The target was a helix-turn-helix transcriptional regulator from Gammaproteobacteria.

Target sequence: MATLTTNIRFIRLPEVIRTSGLSRSQIYRLCASGHFPQSVKLGEATAAWVEAEIQQWCAAQVAARNEQEAA

Starting antibody Fv, with VH and VL each numbered sequentially: VH: QVQLVQSGAEVKKPGASVKVSCKASGYTFTFAPIHWVRQAPGQGLEWMGWINPLFDKTNYAQKVQGRVTMTADTSTSTAYMDLRSLRSDDTAVYYCARTNEGGTPSVWGQGTTVTVSS VL: DIVMTQTPLSLSVTPGQPASISCKSSQSLLNSDGINNLYWYLQKPGQPPQLLIYEGSNRASGVPDRFSGSGSGTDFTLKISRVEAEDVGIYYCMQLYQAPLTFGQGTKVEIK

Here is the predicted structure of the unmutated complex.
Amino acid sequence: MATLTTNIRFIRLPEVIRTSGLSRSQIYRLCASGHFPQSVKLGEATAAWVEAEIQQWCAAQVAARNEQEAA
Amino acid sequence: QVQLVQSGAEVKKPGASVKVSCKASGYTFTFAPIHWVRQAPGQGLEWMGWINPLFDKTNYAQKVQGRVTMTADTSTSTAYMDLRSLRSDDTAVYYCARTNEGGTPSVWGQGTTVTVSS
Amino acid sequence: DIVMTQTPLSLSVTPGQPASISCKSSQSLLNSDGINNLYWYLQKPGQPPQLLIYEGSNRASGVPDRFSGSGSGTDFTLKISRVEAEDVGIYYCMQLYQAPLTFGQGTKVEIK
């Protein structure tokens, strides 16, 4: 039986913007404050994000909104 | 209501370590990072770093890099700041703060006074 | 590191009179989408800091309208139109443009 492995998917800034709804400057500001997932450097000038972390961040934002409404 | 409650005052000798706790309530602990900011007597605010318990990631200010460890216990909703090799200029009030949705530190703990003296 | 410079460092104000505090940054805090990453905090005596102004000019929830922020780029101003006794404390500007987060030296406001 082959061992199942979790595949990490890297996405670049244009897809991060589309997925999160944040602007470029918001993304870098929230990274600086620790509120948004940090990028992974894939080369000297190449930055990408782990897709699962972006999805997890998005899920946390929806959950936070639901807590405010339930209050 | 959102609240951060910190551990009590500490008196330490140079060379010792201190671990300050910050217990969060009123929100889901993993939804925002915790920043640590200190204030020496009669001085301004100095940022020390943050921990994001959702991703278990940290970022430390260069001045304390190598002497600080920030951790989080999600089962107790508590953040910790451990500062080692204490010096007299580490005497300060230490604050934890949770960020709002815009990433800005907005809800602050009451502060923990740490005094380092021989 | 971005250096934040506040003036004056101390201010003594007659109740009901205005107060003005300047904050200058060593580089522009204005990002490409037109947002200034400048924040104002008040630290009342014996209390932790509280957020007053976010993104240069927006009042945080519950902050009275006698507080206003203005400026852009490297030059920012906090104004209190009529100082009240509860406004006593130390005011700090802070930048969230890049890590490390940095604060101004603080401006102590007193009632005379």
């Amino acid at each position: 039986m082959a061992t199942l492995t979790t595949n990490i998917r890297f996405i670049r800034l244009p897809e991060v913007i589309r997925t999160s709804g944040l602007s470029r400057s918001q993304i870098y500001r929230l990274c600086a404050s620790g509120h948004f997932p940090q990028s992974v450097k894939l080369g000297e000038a190449t930055a990408a994000w782990v897709e699962a972390e972006i999805q997890q961040w998005c899920a946390a934002q929806v959950a936070a909104r639901n807590e405010q409404e339930a209050a | 209501q959102v609240q951060l409650v910190q551990s009590g005052a500490e008196v330490k000798k140079p060379g010792a370590s201190v671990k300050v706790s910050c217990k969060a309530s009123g929100y889901t602990f993993t939804f925002a990072p915790i920043h640590w900011v200190r204030q020496a007597p009669g001085q301004g605010l100095e940022w020390m770093g943050w921990i994001n318990p959702l991703f278990d990631k940290t970022n430390y200010a260069q001045k304390v890099q190598g002497r600080v460890t920030m951790t989080a216990d999600t089962s107790t909703s508590t953040a910790y700041m451990d500062l080692r090799s204490l010096r007299s200029d580490d005497t300060a009030v230490y604050y934890c703060a949770r960020t709002n949705e815009g990433g800005t530190p907005s809800v602050w703990g009451q502060g923990t006074t740490v005094t380092v003296s021989s | 590191d971005i250096v934040m410079t506040q003036t004056p460092l101390s201010l003594s104000v007659t109740p009901g009179q205005p107060a003005s505090i300047s904050c200058k940054s060593s580089q522009s805090l204005l990002n490409s989408d037109g947002i200034n990453n400048l924040y104002w905090y008040l630290q009342k005596p014996g209390q932790p800091p509280q957020l007053l102004i976010y993104e240069g000019s927006n009042r945080a929830s519950g902050v009275p309208d006698r507080f206003s922020g203005s400026g852009s780029g490297t030059d920012f101003t906090l104004k209190i139109s009529r100082v009240e006794a509860e406004d006593v404390g130390i005011y700090y500007c802070m930048q969230l443009y890049q890590a490390p987060l940095t604060f101004g030296q603080g401006t102590k406001v007193e009632i005379k």

All structures and binding effects described here were predicted by computation, and none was measured in a laboratory.

## Mutant 1: VH T99Q and VL D33I

Together, VH T99Q and VL D33I seemed to diminish predicted affinity greatly. In the starting design, VH T99 in CDR-H3 hydrogen-bonded to target H35, and VL D33 in CDR-L1 to target S23 and S25. The mutant could not be placed reliably on the target, so its contacts were unknown and neither change could be blamed alone. The starting design was retained.

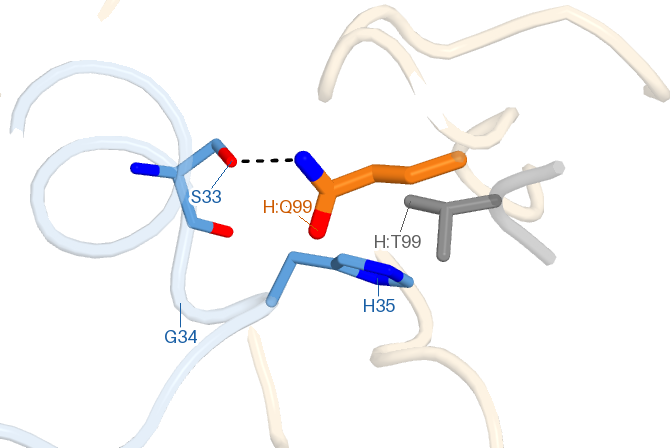
VH T99Q beside target S33, G34 and H35, with the old side chain in gray, the new one in orange and target residues in blue. In every panel, a dashed line is a polar contact in that particular model; the text follows the consensus of the predictions, so the two can differ.

## Mutant 2: VL D33Y

The binder bearing VL D33Y underperformed the starting design in the predictions. Its position on the target was again uncertain. A bulky tyrosine may have been unable to reproduce the aspartate's hydrogen bonds to target S23 and S25, and the change was dropped.

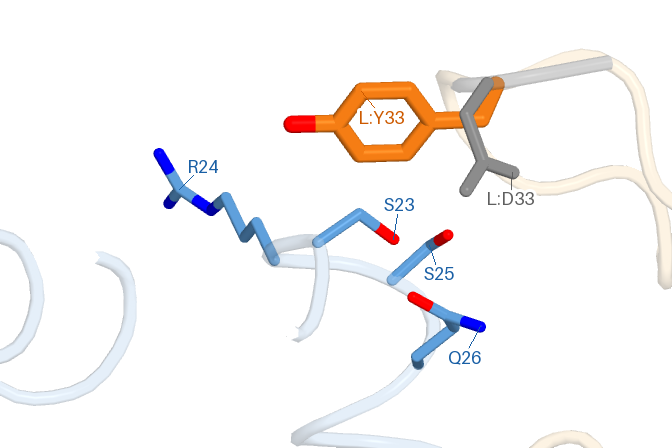
VL D33Y beside target S23, R24, S25 and Q26.

## Mutant 3: VH F31I

Were the binder to take on VH F31I, the expected result would be little change in binding. The CDR-H1 phenylalanine lay against A60, A63, A64 and E67 on a target helix. Isoleucine rested on target A60, Q61 and A64, while VH L54 gained contact with target A60. This alanine-rich surface apparently accepted either hydrophobic side chain. Phenylalanine was kept.

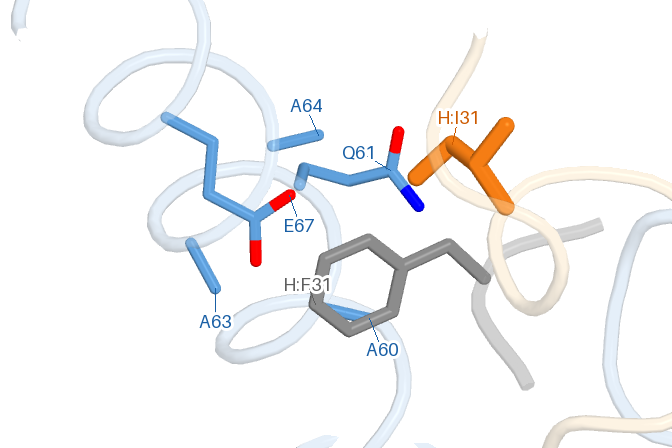
VH F31I with target A60, Q61, A63, A64 and E67.

## Mutant 4: VL N31D

When VL N31D was introduced, the computed verdict for binding was a large improvement. The CDR-L1 asparagine had touched and hydrogen-bonded to target S25. Aspartate stayed against that serine but traded the hydrogen bond for a salt bridge with target R29.

The neighbors adjusted as well. VL S32 now bonded to target S25 through both backbone and side chain, VL D33 lost its bond to that serine, and VL E55 lost its salt bridge to target R29. A carboxylate at VL position 31 was probably better placed to meet the arginine, although the rearranged hydrogen bonds may also have helped. This mutant became the best design so far.

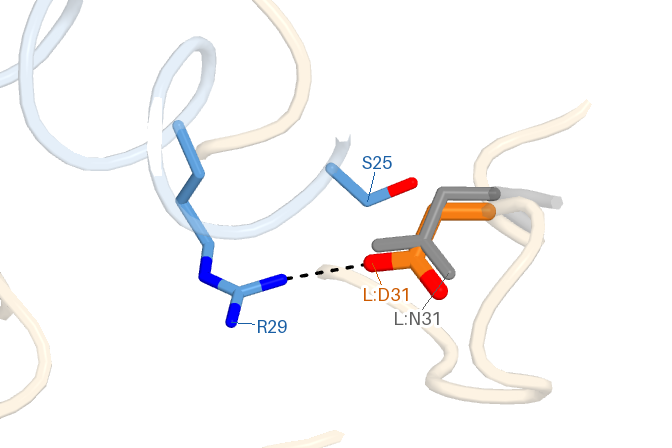
VL N31D with target S25 and R29.

## Mutant 5: VH F31D

VH F31D appeared to weaken modelled affinity and was rejected. Phenylalanine had covered target A60, A63 and A64, whereas aspartate brought a negative charge close to target E67. Both the loss of nonpolar contact and repulsion between the carboxylates were plausible costs.

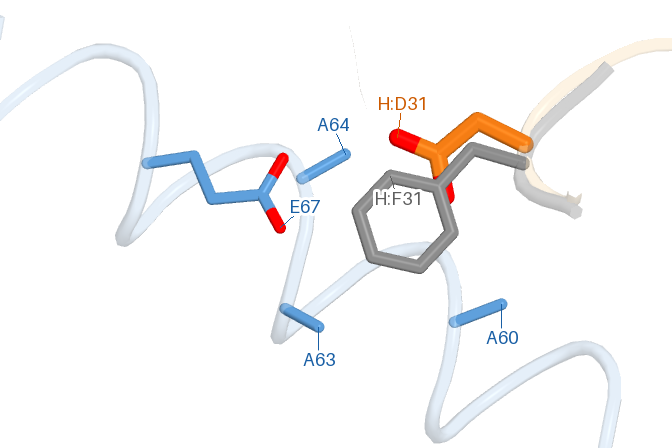
VH F31D beside target A60, A63, A64 and E67.

## Mutant 6: VH E101S

The binder carrying VH E101S was predicted to perform like the best design so far. The CDR-H3 glutamate only grazed target L30 and H35, and serine did the same, so there was apparently little to lose or gain. Glutamate stayed.

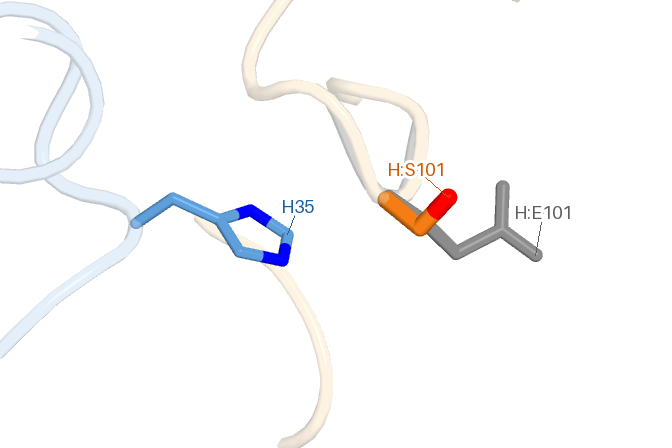
VH E101S near target H35.

## Mutant 7: VH F31R

Were the binder to adopt VH F31R, the predicted result would be a loss of binding. Arginine formed a salt bridge with target E67, but of the target alanines that phenylalanine had covered, it touched only A64. With both charges having fared poorly here and isoleucine tolerated, nonpolar coverage of the helix seemed to matter more than charge pairing. The change was set aside.

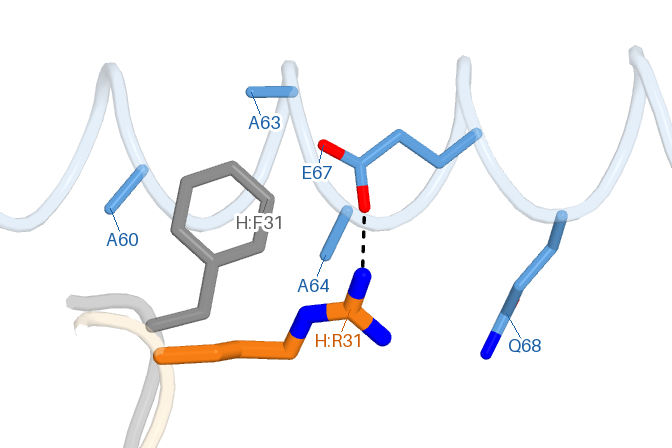
VH F31R with target A60, A63, A64, E67 and Q68.

## Mutant 8: VH H35S

With VH H35S in place, the computed verdict for binding was impairment. The CDR-H1 histidine had leaned on target S33 and hydrogen-bonded to its backbone. Serine, presumably too short to reach, made no lasting contact with the target. The bond from VH T99 to target H35 also disappeared, suggesting that the binder's histidine helped to organize its surroundings. It was retained.

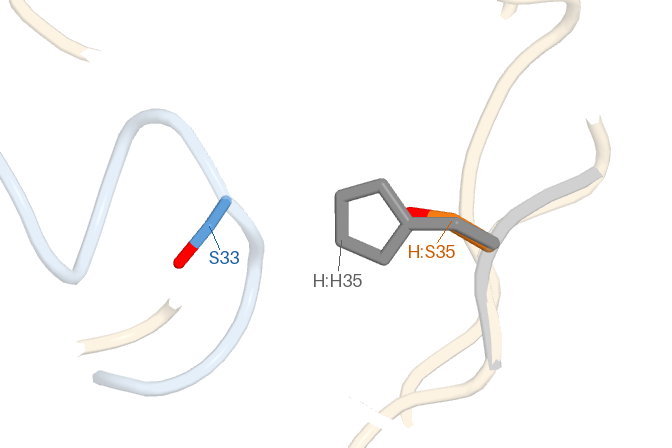
VH H35S beside target S33.

## Mutant 9: VH F55D

VH F55D seemed to reduce predicted affinity sharply. The CDR-H2 phenylalanine nestled against target P37, E53, Q56 and W57, where the proline and tryptophan rings offered nonpolar surface suited to an aromatic partner. Aspartate held none of these contacts. A new salt bridge between VH K57 and target E53 evidently could not make up for the vacated patch, and the change was discarded.

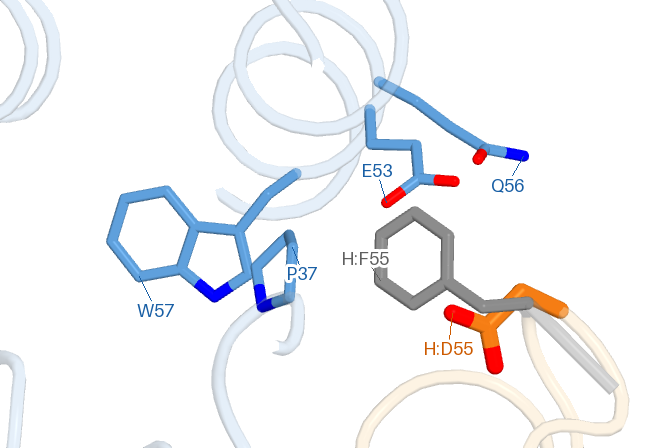
VH F55D with target P37, E53, Q56 and W57.

## Mutant 10: VH A32Y and VH P33A

The binder bearing VH A32Y and VH P33A outperformed the best design so far in predicted binding. In CDR-H1, VH A32 had scarcely reached target H35, while VH P33 contacted target G34 and H35. Afterward, the tyrosine lay against target H35 and the new alanine against target G34. An aromatic ring may have given the histidine a broader partner, and removing proline may have let the loop settle differently. Their contributions were not separated, and both changes were carried forward.

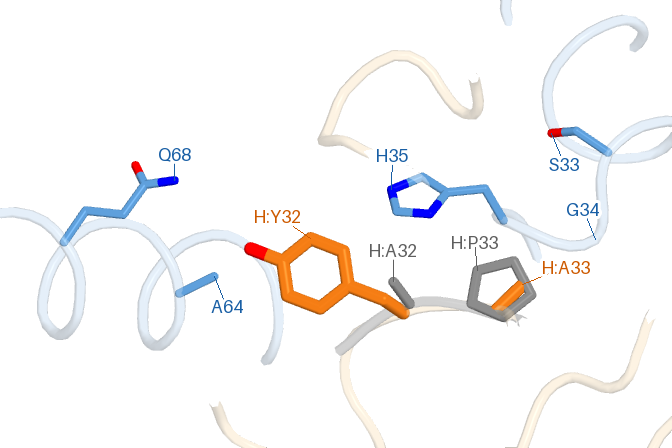
VH A32Y and VH P33A with target S33, G34, H35, A64 and Q68.

## Mutant 11: VH T99S

Were VH T99S added, the modelled result would be weaker binding. Threonine had hydrogen-bonded to target H35, but serine merely brushed it despite keeping a hydroxyl group. The missing methyl group may have helped to fill the space and hold the side chain in position. Serine was not adopted.

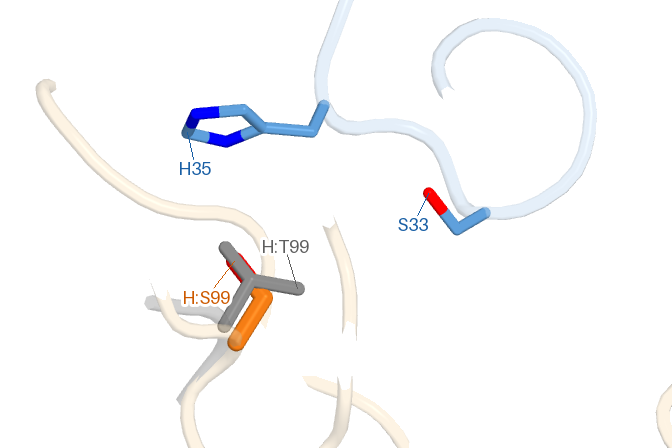
VH T99S beside target S33 and H35.

## Mutant 12: VL N37D

When VL N37D was introduced, the verdict for predicted binding was essentially no change. The CDR-L1 asparagine hydrogen-bonded to target R29, whereas aspartate lay against it and formed a salt bridge. Because VL D31 already paired with that arginine, further negative charge perhaps offered little over a neutral hydrogen bond. Asparagine was kept.

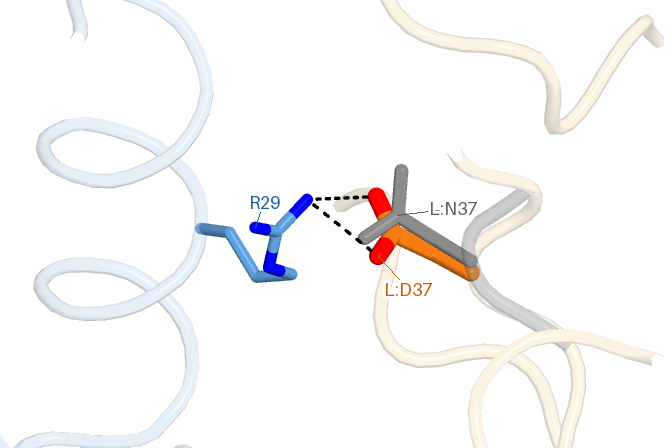
VL N37D with target R29.

## Mutant 13: VH Y32F

VH Y32F seemed to leave computed affinity intact. Phenylalanine rested against target H35 as tyrosine had, which suggested that the ring supplied the contact and the hydroxyl was dispensable. Tyrosine remained in the design.

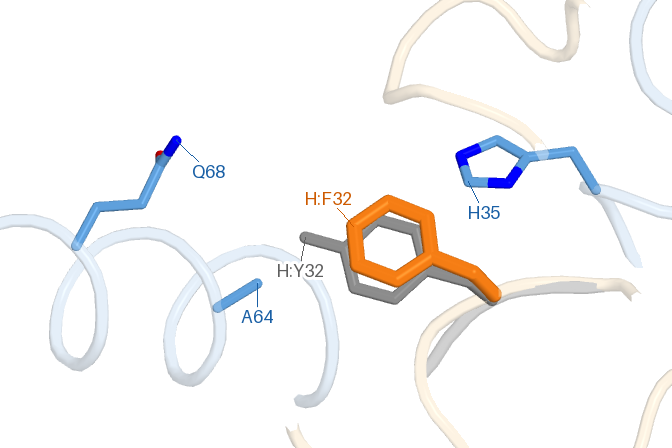
VH Y32F with target H35, A64 and Q68.

## Mutant 14: VH H35Y and VH N52D

The binder bearing VH H35Y and VH N52D was predicted to fall far short of the best design so far. Tyrosine preserved the histidine's contact and hydrogen bond with target S33. In CDR-H2, however, VH N52 had bonded to the backbone of target G34, and aspartate only skimmed target G34 and F36. Also lost were the hydrogen bonds from VH T99 to target H35 and from the VH G103 backbone to target S33, along with the contact between VL L96 and target S33.

The larger tyrosine may have displaced the target loop, or aspartate may have failed because it lacked asparagine's hydrogen-bond donor. The paired changes left this unresolved, and neither was kept.

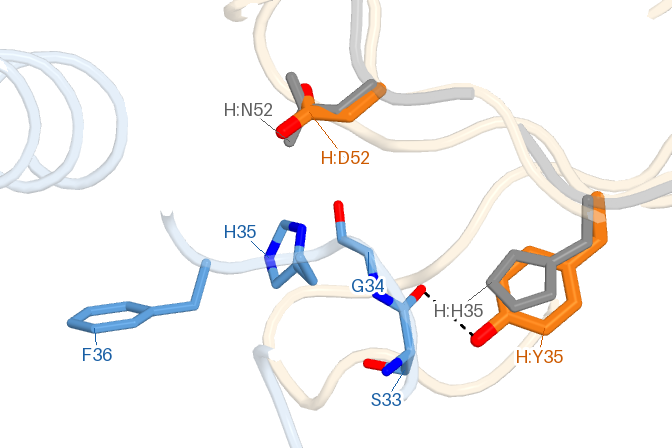
VH H35Y and VH N52D beside target S33, G34, H35 and F36.

## Mutant 15: VH G102Y and VL D33F

Were the binder to take on VH G102Y and VL D33F, the expected result would be a severe loss of binding. VH G102 in CDR-H3 made glancing contact with target R29 and L30, and tyrosine only grazed L30. VL D33 had bonded to target S23 and touched S25, while phenylalanine spread over target S23, R24 and S25 without that bond.

As with VL D33Y, an aromatic ring may have suited this polar patch poorly, but replacing glycine could also have strained CDR-H3. Both changes were dropped.

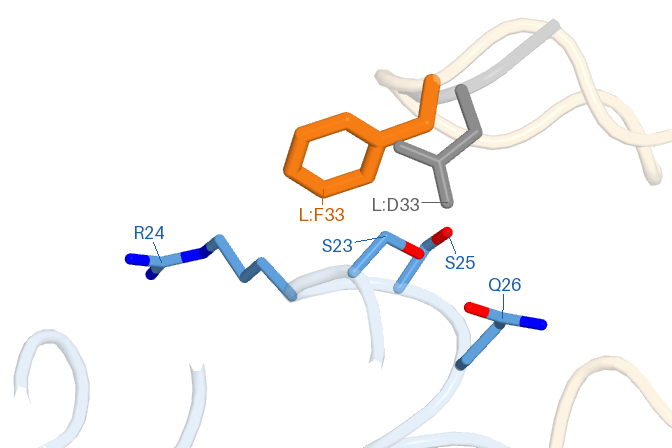
VL D33F beside target S23, R24, S25 and Q26.

## Mutant 16: VH T99V

Once VH T99V was introduced, the computed verdict for binding was improvement. Valine, similar in shape to threonine but with a methyl in place of the hydroxyl, exchanged the hydrogen bond to target H35 for close packing against it. The site therefore seemed to favor a compact, branched side chain over a polar partner. That reading also fitted the poorer results with serine and, less directly, with glutamine in a paired change. This mutant became the best design so far.

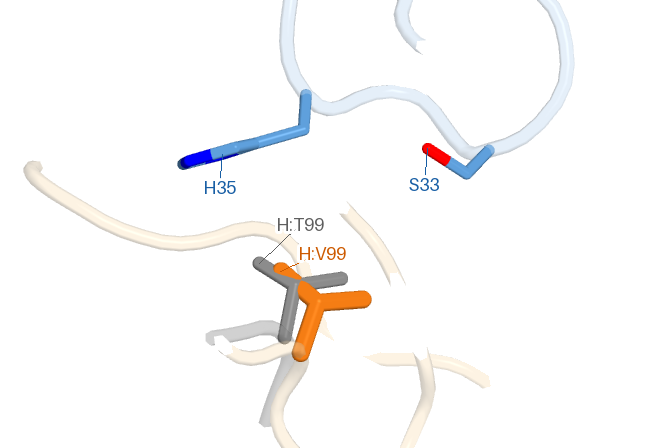
VH T99V beside target S33 and H35.

## Mutant 17: VH E101N

VH E101N appeared to preserve predicted affinity. In the best design so far, the glutamate now hydrogen-bonded to target Q68. Asparagine gave up that bond and only lightly touched target L30, H35 and Q61. The bond was apparently worth little, in keeping with the earlier tolerance of serine here. The change was not carried forward.

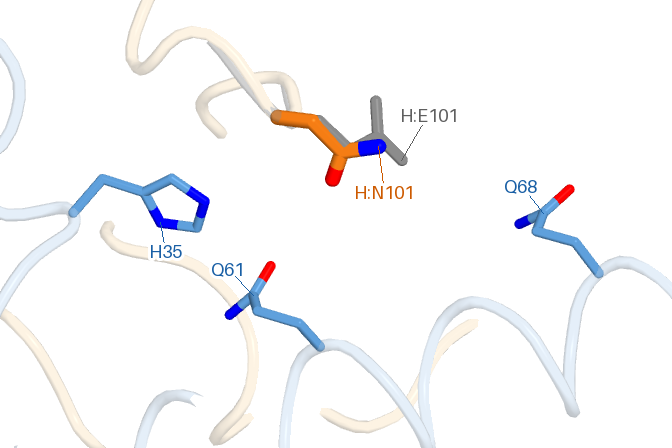
VH E101N with target H35, Q61 and Q68.

## Mutant 18: VH Y32W and VL L96G

The binder carrying VH Y32W and VL L96G performed like the best design so far in modelled binding. Tryptophan maintained the aromatic contact with target H35. In CDR-L3, leucine had lain against target R29 and S33, whereas glycine hardly reached R29. Both changes may have been neutral, or a gain from one may have offset a loss from the other. Neither was retained.

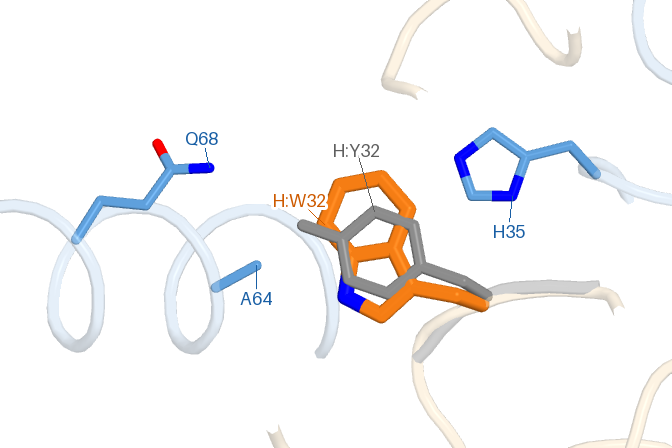
VH Y32W with target H35, A64 and Q68.

## The best design and what the target favored

The best design overall was mutant 16, which combined VH A32Y, P33A and T99V with VL N31D. It was predicted to bind far better than the starting design, and its interface was modelled with confidence.

Final sequence: VH: QVQLVQSGAEVKKPGASVKVSCKASGYTFTFYAIHWVRQAPGQGLEWMGWINPLFDKTNYAQKVQGRVTMTADTSTSTAYMDLRSLRSDDTAVYYCARVNEGGTPSVWGQGTTVTVSS VL: DIVMTQTPLSLSVTPGQPASISCKSSQSLLDSDGINNLYWYLQKPGQPPQLLIYEGSNRASGVPDRFSGSGSGTDFTLKISRVEAEDVGIYYCMQLYQAPLTFGQGTKVEIK

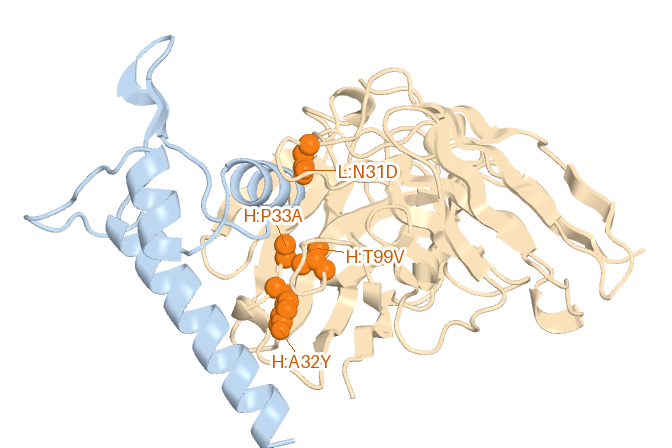
The whole final complex, with the target in pale blue, the binder in pale orange and the side chains that differ from the start as orange spheres.

The predictions favored a close fit around the target loop from S33 to H35. Target H35 was best served by a compact, branched, nonpolar valine at VH 99 and an aromatic ring at VH 32, the latter accompanied by alanine at VH 33. VH H35, W50, N52 and G103 supplied hydrogen bonds to this loop and the adjoining target A32.

Beyond the loop, the predictions favored phenylalanine or isoleucine at VH 31 over the target's helical alanines, and phenylalanine at VH 55 against target P37 and W57. Around target S23, S25 and R29, the preferred chemistry was polar: aspartate at VL 31 for the arginine, supported by hydrogen bonds from VL S32, D33 and N37. VL 37 also accepted aspartate, and VH 101 tolerated smaller polar residues.

The predictions argued against either charge at VH 31, aspartate at VH 55, shortening VH 35 or VH 99 to serine, and a bulky ring in place of VL D33. They also disfavored VH H35Y combined with N52D. A new salt bridge was no guarantee of stronger predicted binding, particularly when it came at the cost of nonpolar contact.